Editing a nanobody against a Psychrosphaera HPt domain

The target is an HPt domain-containing protein from Psychrosphaera.

Target sequence: MTIAALQSIDGLDLKTGLTNCMDDEQLYKDVISMFVIQLDQDIPMVRQFYNTQDWIGLGKACHGIKGAAASVGAHIVQDASAELEKAGKENNGDVINSQFEQYIVLLESFKAQISAAI

Starting nanobody, numbered sequentially along its chain: QVQLVESGGGLVQAGGSLRLSCAASRSYVTIIGAGWYRQAPGKQRELVADISSDGSINYADSVKGRFTIARDNAKNTAYLQMNSLKPEDTAVYYCNALLQFLFEFRLWGQGTQVTVSS

Backbone model:
């Protein structure tokens, strides 16, 4: 079991994620693997919403990522997603433009780090 | 790791019927939506039938009236009933399911071969 490798990921609160999975390490490994799969699918979708300036759609996509991040304990992703969700609901392209590339880098980083650890 | 398993494929004569099944490898995830896709050699994967989480159903024109998609919540399984099969229905059939546990995510199955002989 490689759960100890996950402890090295900044912004991943392993204790919270395990609590959400009833302290079952194998269940958590399955759930965080699902998170990686969801990120792999969501990143192109968020890019598409950004590229077409569909801020409402982008906000809805970030709402979904926020919930998944909360479930696994990825609080940095959760917080960044919440900011973009809010900006999307407010149709605030200026905030979205200022944060978008950082957000994608963050998502790709978490996807890569988790994939390597599990 | 959570996987989708398709079953029910095989060899059948033209005019025959097959029923494909799609189930998740873990009981704690729920299939809340599903689609069937097919890919013949040298061709792109194409949508055959889809049942959304709200129960909305969509069929490709080429299969309307012959194929029926359904979701059985009690068995946590999606089905594709294929009647009046034709040689042009020969393909590998893939399930793509929307799954839920703590959050929503999608998976592809590995595919099941359907071969319709004249």
């Amino acid at each position: 079991m490689t759960i100890a490798a996950l402890q090295s990921i900044d912004g991943l609160d392993l204790k919270t994620g395990l609590t959400n999975c009833m302290d079952d390490e194998q269940l958590y490994k399955d759930v965080i693997s699902m998170f990686v799969i969801q990120l792999d699918q969501d990143i192109p979708m968020v890019r598409q919403f950004y590229n077409t300036q569909d801020w409402i759609g982008l906000g809805k996509a970030c709402h979904g990522i926020k919930g998944a991040a909360a479930s696994v304990g990825a609080h940095i992703v959760q917080d960044a997603s919440a900011e973009l969700e809010k900006a999307g609901k407010e149709n605030n392209g200026d905030v979205i433009n200022s944060q978008f590339e950082q957000y994608i880098v963050l998502l790709e980083s978490f996807k890569a780090q988790i994939s390597a650890a599990i | 790791q959570v996987q989708l398993v398709e079953s029910g494929g095989g060899l059948v004569q033209a005019g025959g019927s097959l029923r494909l099944s799609c189930a998740a490898s873990r009981s704690y995830v729920t299939i809340i939506g599903a689609g069937w896709y097919r890919q013949a050699p040298g061709k792109q994967r194409e949508l055959v039938a889809d049942i959304s989480s709200d129960g909305s159903i969509n069929y490709a024109d080429s299969v309307k009236g012959r194929f029926t998609i359904a979701r059985d919540n009690a068995k946590n399984t999606a089905y594709l009933q294929m009647n009046s099969l034709k040689p042009e229905d020969t393909a590998v059939y893939y399930c793509n399911a929307l799954l839920q546990f703590l959050f929503e995510f999608r998976l592809w199955g590995q595919g099941t071969q359907v071969t319709v002989s004249s």

Every structure and outcome here is computed, so each verdict reflects a predicted interface and not a laboratory measurement.

Is F103Y+R106L, in the nanobody's CDR3, worth synthesizing for tighter binding? No, it is predicted to bind worse than the starting design. F103 originally nestles among the target's V31, M34, F35, A68 and S71, while R106 makes a backbone hydrogen bond to the target's Q41. The variant cannot be placed reliably. Tyrosine's hydroxyl may be unwelcome in such an oily spot, but either edit could be responsible. The starting sequence remains the working design.

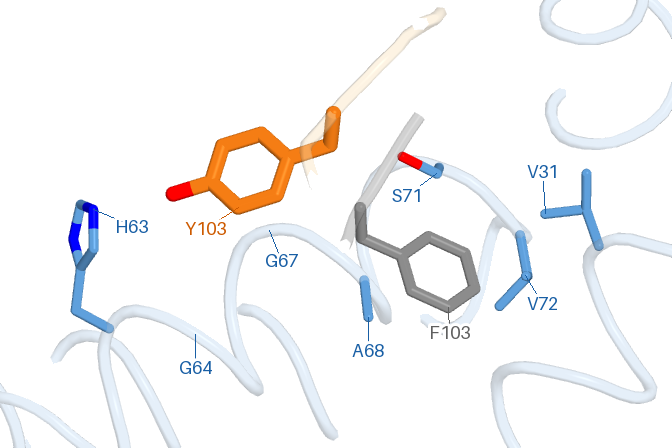
F103Y near the target's V31, A68 and S71, with the old side chain gray, the new one orange and target residues blue. These views use one predicted model apiece and draw its polar contacts as dashes; only those that persist from model to model count as bonds in the text.

Does G33E+F105L bind less well than the working design? No, it is predicted to bind far better, and both edits carry forward. Position 33, in CDR1, makes no lasting target contact as either residue. In CDR3, F105 lies against the target's M34 and Q38, and leucine keeps these while reaching I37. The binder's Q1, L102 and F103 also pick up the target's I37, N20 and Q38, respectively, though its Y28 loses the target's M34. A smaller, branched side chain may let the loop settle more snugly, but the edits are not tested separately.

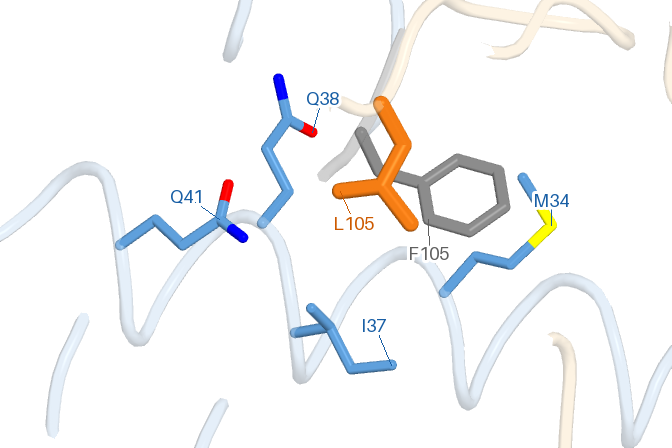
F105L beside the target's M34, I37, Q38 and Q41.

How is binding affected by R106K+L107Y, in CDR3? Negatively, in the prediction. Lysine preserves the backbone hydrogen bond to the target's Q41. L107 only grazes the target's I37 and Q41, whereas tyrosine rests against M34 and I37. However, the contacts just gained by the binder's Q1, L102 and F103 disappear. The bulkier ring may nudge its neighbors out of place, although the lysine could also contribute. Neither edit is kept.

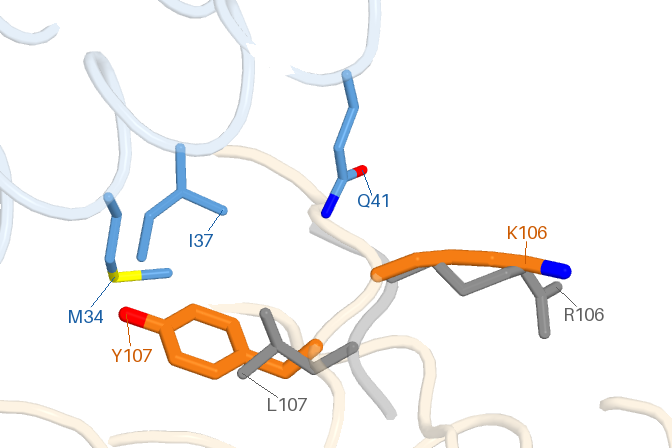
R106K+L107Y with the target's M34, I37 and Q41.

Would D54G be worth making for tighter binding? Probably not, as predicted binding is about the same. This CDR2 position has no persistent contact with the target before or after, which may be why removing its charge matters so little. The working design keeps D54.

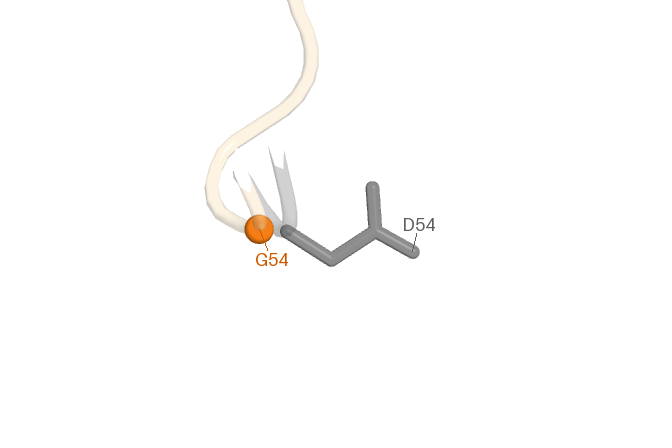
D54G, with no target residue near enough to be drawn.

Does F103L weaken binding? Yes, the variant is predicted to bind far less well. In the working design, F103 meets the target's M34, F35, Q38 and A68. Leucine retains all but Q38, and the neighboring binder residue L102 loses its hold on the target's N20 and S71. Being hydrophobic is apparently not enough here: the broad phenyl ring may both fill the site and brace the loop. F103 stays.

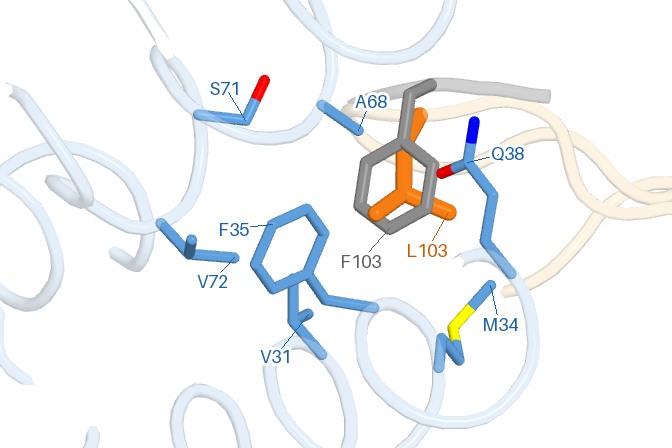
F103L among the target's M34, F35, Q38 and A68.

What does L102R+F103G+L105Y do to binding? It is predicted to weaken it greatly. These CDR3 residues normally cover a stretch of the target from N20 and S71 across F35 to I37, and the variant has no dependable placement. Adding a charge, deleting a ring and enlarging a leucine could each disturb that fit. All are discarded.

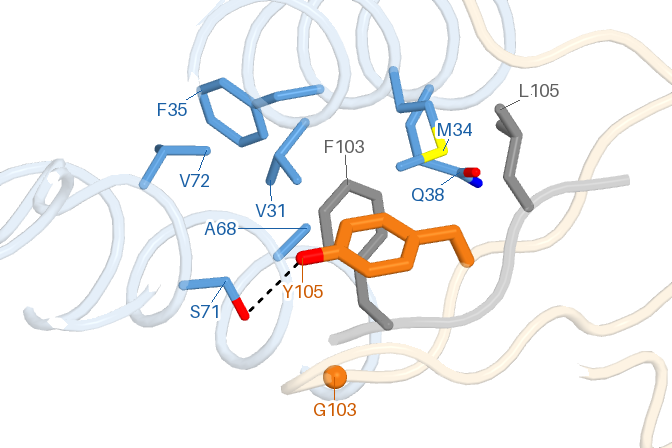
F103G and L105Y with the target's M34, F35, Q38 and A68.

Is F101I a variant to synthesize for a tighter grip? No, its modelled binding is worse. F101, in CDR3, leans on the target's L27 and V31. Isoleucine keeps both and adds M34, so the contacts alone do not explain the decline. A flat ring may simply suit this surface better than a branched chain, and F101 is retained.

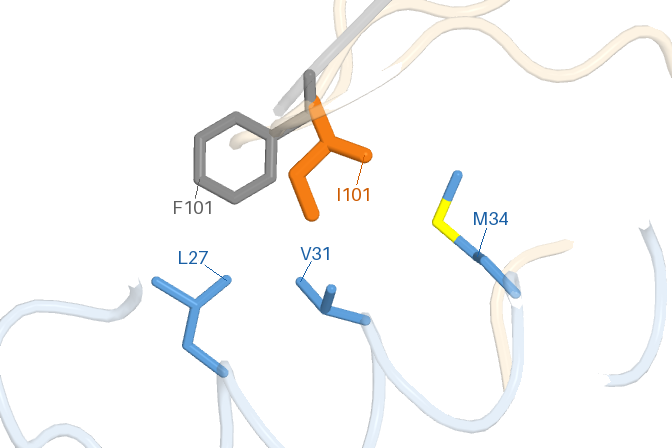
F101I next to the target's L27, V31 and M34.

Does F101V+L107E bind less well than the working design? Yes, far less well, according to the prediction, which finds no convincing bound arrangement. Valine offers less surface than F101 to the target's L27 and V31, and glutamate puts a charge where L107 brushes the target's I37 and Q41. The previous step makes the lost ring a suspect without clearing the glutamate. Both edits are dropped.

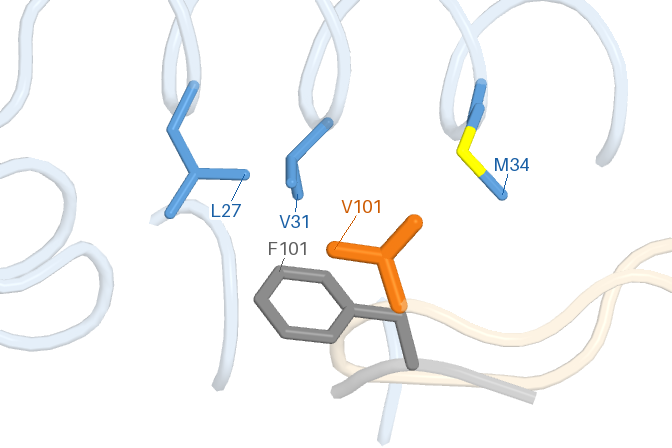
F101V facing the target's L27, V31 and M34.

How does binding respond to R26Y+L102A+L105N? Very badly, in the model. R26, in CDR1, forms a salt bridge with the target's D30 that tyrosine cannot make. Alanine shortens the binder's reach toward the target's N20 and S71, and asparagine brings a polar group to the target's M34 and I37. The resulting placement is too uncertain to interpret, and the working design stands.

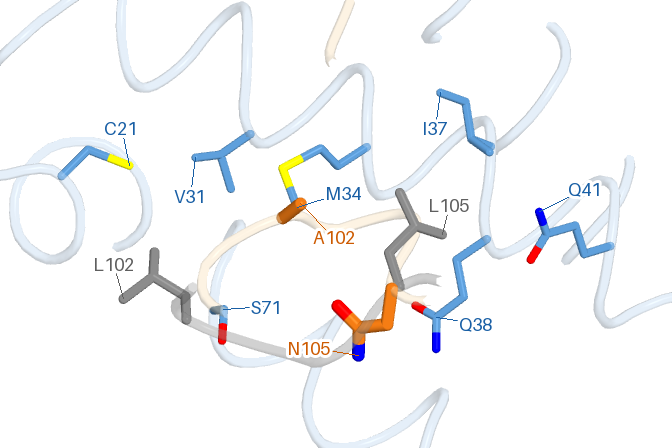
L102A and L105N near the target's M34, I37 and S71, with the variant laid onto the earlier design's pose.

Is Y28N worth synthesizing to improve binding? No, it is expected to bind far worse. Y28, in CDR1, sits against the target's L27 and D30 and hydrogen bonds to D30. With asparagine, no trustworthy complex emerges. Asparagine can form hydrogen bonds too, but it probably lacks the reach and nonpolar surface needed here. It is not adopted.

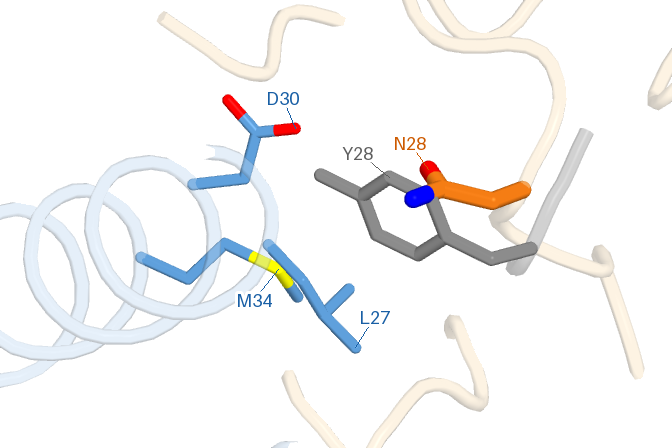
Y28N alongside the target's L27, D30 and M34.

Does L102E loosen binding? Yes, the predicted loss is large. L102 contacts the target's N20 and S71, and the glutamate variant cannot be positioned with confidence. Although those partners are polar, they are uncharged, so a partly buried carboxylate would likely give up water without gaining much in return. Leucine remains.

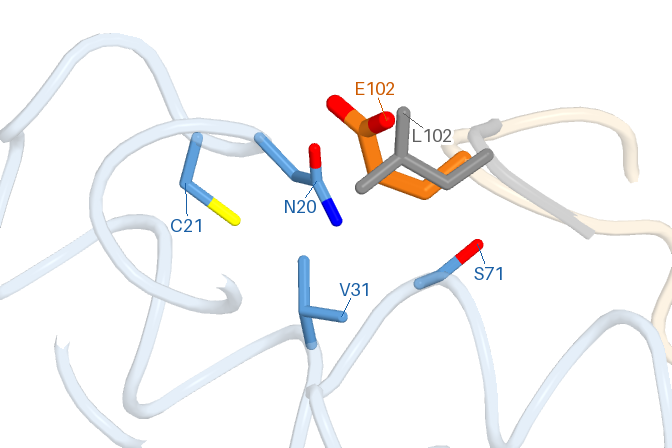
L102E near the target's N20, C21, V31 and S71.

How is binding affected by Y28W? Positively, in the prediction, and tryptophan joins the working design. It gives up tyrosine's hydrogen bond to the target's D30 but still lies against L27 and D30, and extends to V31 and M34. Elsewhere, the binder's F103 loses the target's Q38. Wider coverage of this hydrophobic patch seems to be worth more than the hydrogen bond.

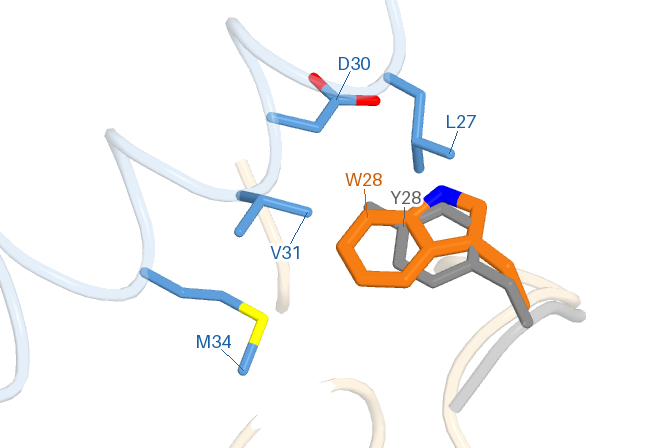
Y28W against the target's L27, D30, V31 and M34.

Would W28L be worth making for tighter binding? No, computed binding is far worse. Of tryptophan's partners on the target, leucine keeps only L27. The binder's R26, L102 and F103 gain contacts with the target's D30, V31 and Q38, respectively, while its Q1 loses the target's I37. Together with the asparagine and tyrosine results, this suggests that position 28 needs a large aromatic surface. W28 stays.

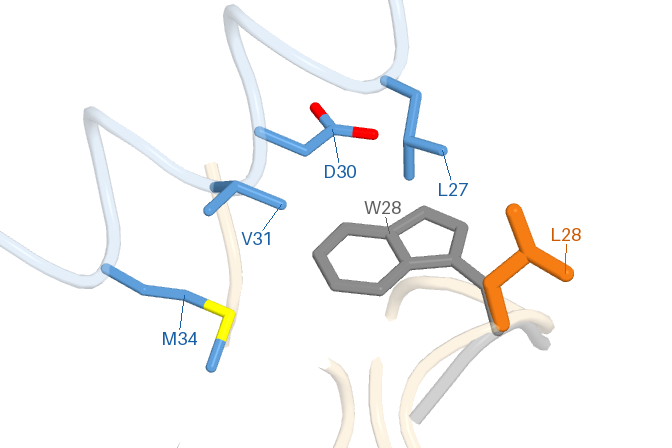
W28L with the target's L27, D30, V31 and M34.

Does R26K+L107Q bind less well than the working design? Yes, it is predicted to be weaker. Lysine maintains the salt bridge with the target's D30, and glutamine skims the target's I37 and Q41 much as leucine does. The contacts offer no clear explanation, and neither edit is carried forward.

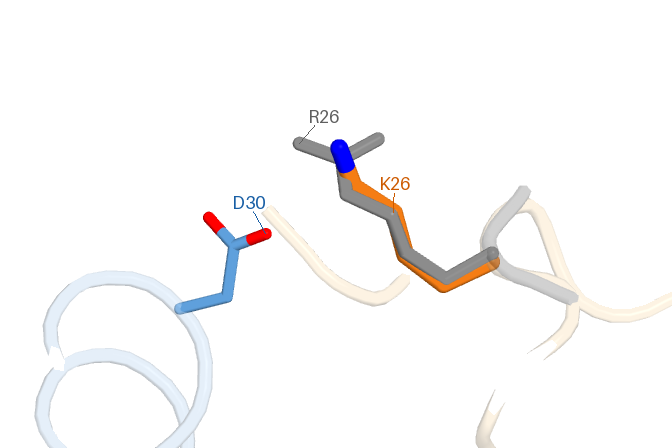
R26K and the target's D30.

What happens to binding with L102G+L105N+R106S? It falls sharply in the prediction, leaving no reliable picture of the complex. Glycine removes the side chain that meets the target's N20 and S71, asparagine replaces the leucine against its M34, I37 and Q38, and serine shortens the residue beside its Q41. Lost hydrophobic bulk in CDR3 is a plausible cause, though no single edit can be blamed. All are set aside.

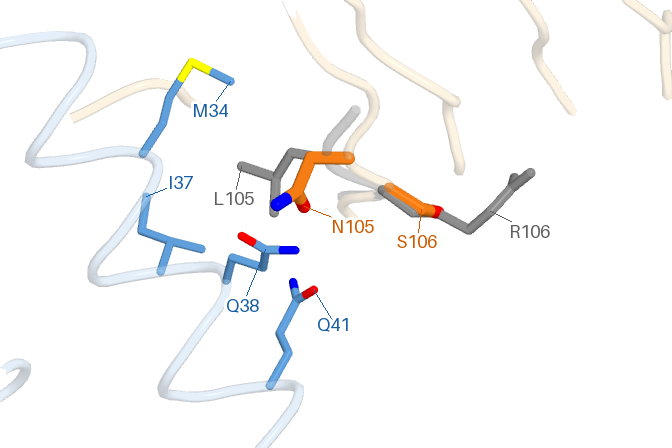
L105N and R106S by the target's M34, I37, Q38 and Q41, with the variant laid onto the earlier design's pose.

Is V29L+S56T+Q100K worth synthesizing for tighter binding? Yes, likely so: it is predicted to bind better, and all these edits enter the working design. V29, in CDR1, only just reaches the target's M34, whereas the longer leucine settles against it. Positions 56 in CDR2 and 100 in CDR3 make no consistent target contact before or after, and the binder's Q1 loses the target's I37. The closer fit at M34 is an appealing explanation, but V29L is not tested alone.

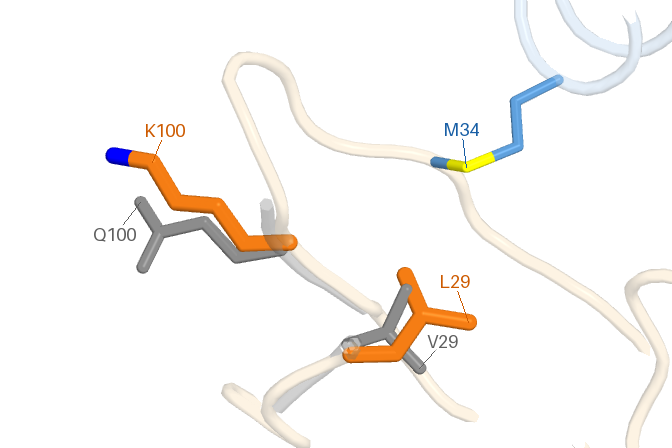
V29L and Q100K, with the target's M34.

Does W28Y+F101I reduce binding? Yes, by a wide margin in the model. Tyrosine restores the hydrogen bond to the target's D30 but surrenders V31 and M34, while isoleucine again adds the target's M34 to L27 and V31. New contacts from the binder's V2, L102 and F103 evidently do not compensate. This agrees with the earlier single edits, which favor W28 and F101, and both residues remain.

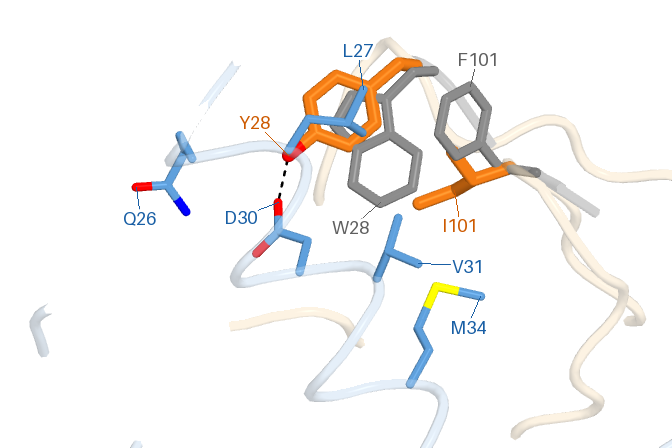
W28Y+F101I around the target's L27, D30, V31 and M34.

How is binding affected by F103P+L105A? Very negatively, as predicted, with no credible docked arrangement. Proline removes the ring set among the target's V31, M34, F35, A68 and S71, and it constrains the loop's backbone. Alanine is probably too short to span the target's M34, I37 and Q38. The working design is unchanged.

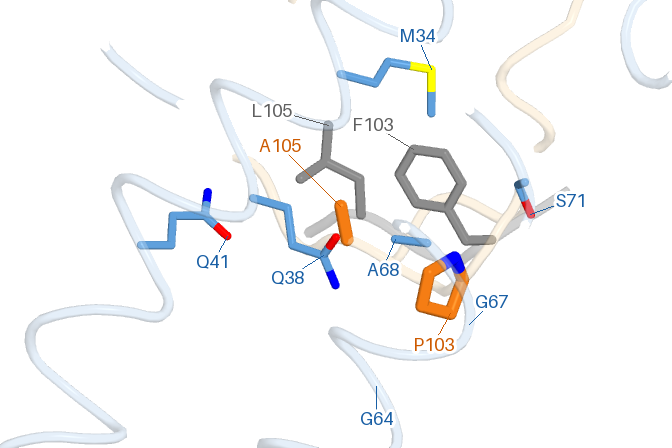
F103P+L105A near the target's M34, Q38, A68 and S71, with the variant laid onto the earlier design's pose.

Is L102F worth making for tighter binding? No, it is expected to bind worse. Phenylalanine keeps leucine's contacts with the target's N20 and S71 and adds V31, while the binder's V2 and F103 gain the target's D30 and Q38, respectively. Those additions do not account for the result, though the larger ring may fit awkwardly. L102 is kept.

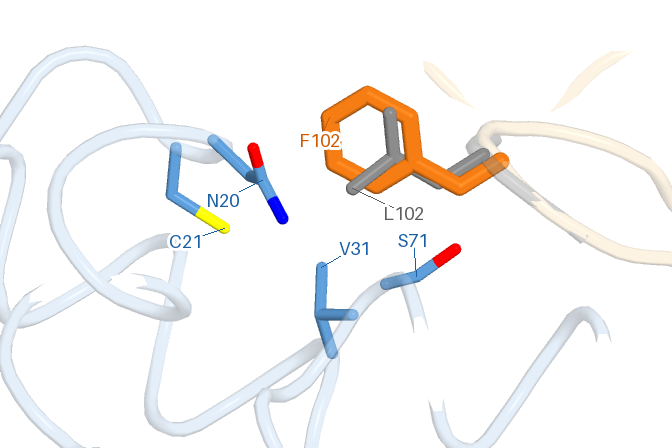
L102F beside the target's N20, C21, V31 and S71.

The best design overall carries Y28W+V29L+G33E+S56T+Q100K+F105L. It has a confidently modelled interface and is predicted to bind far better than the starting nanobody.

Final sequence: QVQLVESGGGLVQAGGSLRLSCAASRSWLTIIEAGWYRQAPGKQRELVADISSDGTINYADSVKGRFTIARDNAKNTAYLQMNSLKPEDTAVYYCNALLKFLFELRLWGQGTQVTVSS

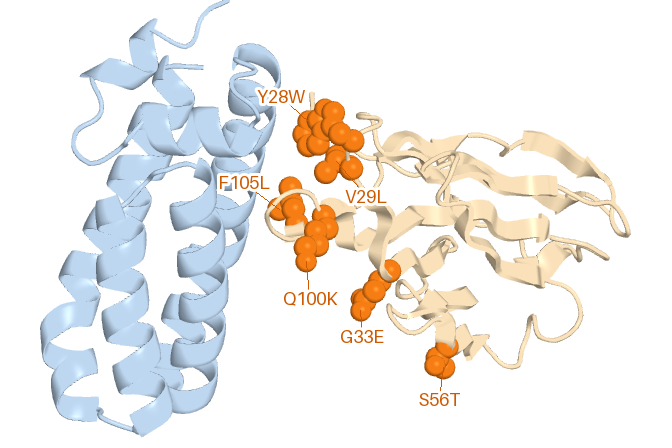
The whole final complex, with the target pale blue, the nanobody pale orange and side chains that differ from the start as orange spheres.

For this target, the predictions favor a binder whose CDR1 and CDR3 cover the hydrophobic helical surface around the target's L27, V31, M34, F35 and I37. They prefer aromatic rings at three binder positions: tryptophan at 28, phenylalanine at 101, and phenylalanine at 103, where it reaches the target's A68 and S71. Leucine suits binder position 102. It also appears to suit 29 and 105, though both arrive alongside other edits. At the edges, the favored design keeps R26's salt bridge to the target's D30 and R106's backbone hydrogen bond to the target's Q41.

The predictions argue against trading those rings for smaller side chains, putting a negative charge or a bulky ring at 102, and stripping several hydrophobic residues from CDR3 at once. Extra contacts alone are no guarantee of better predicted binding, and the size and shape of each side chain appear to matter more.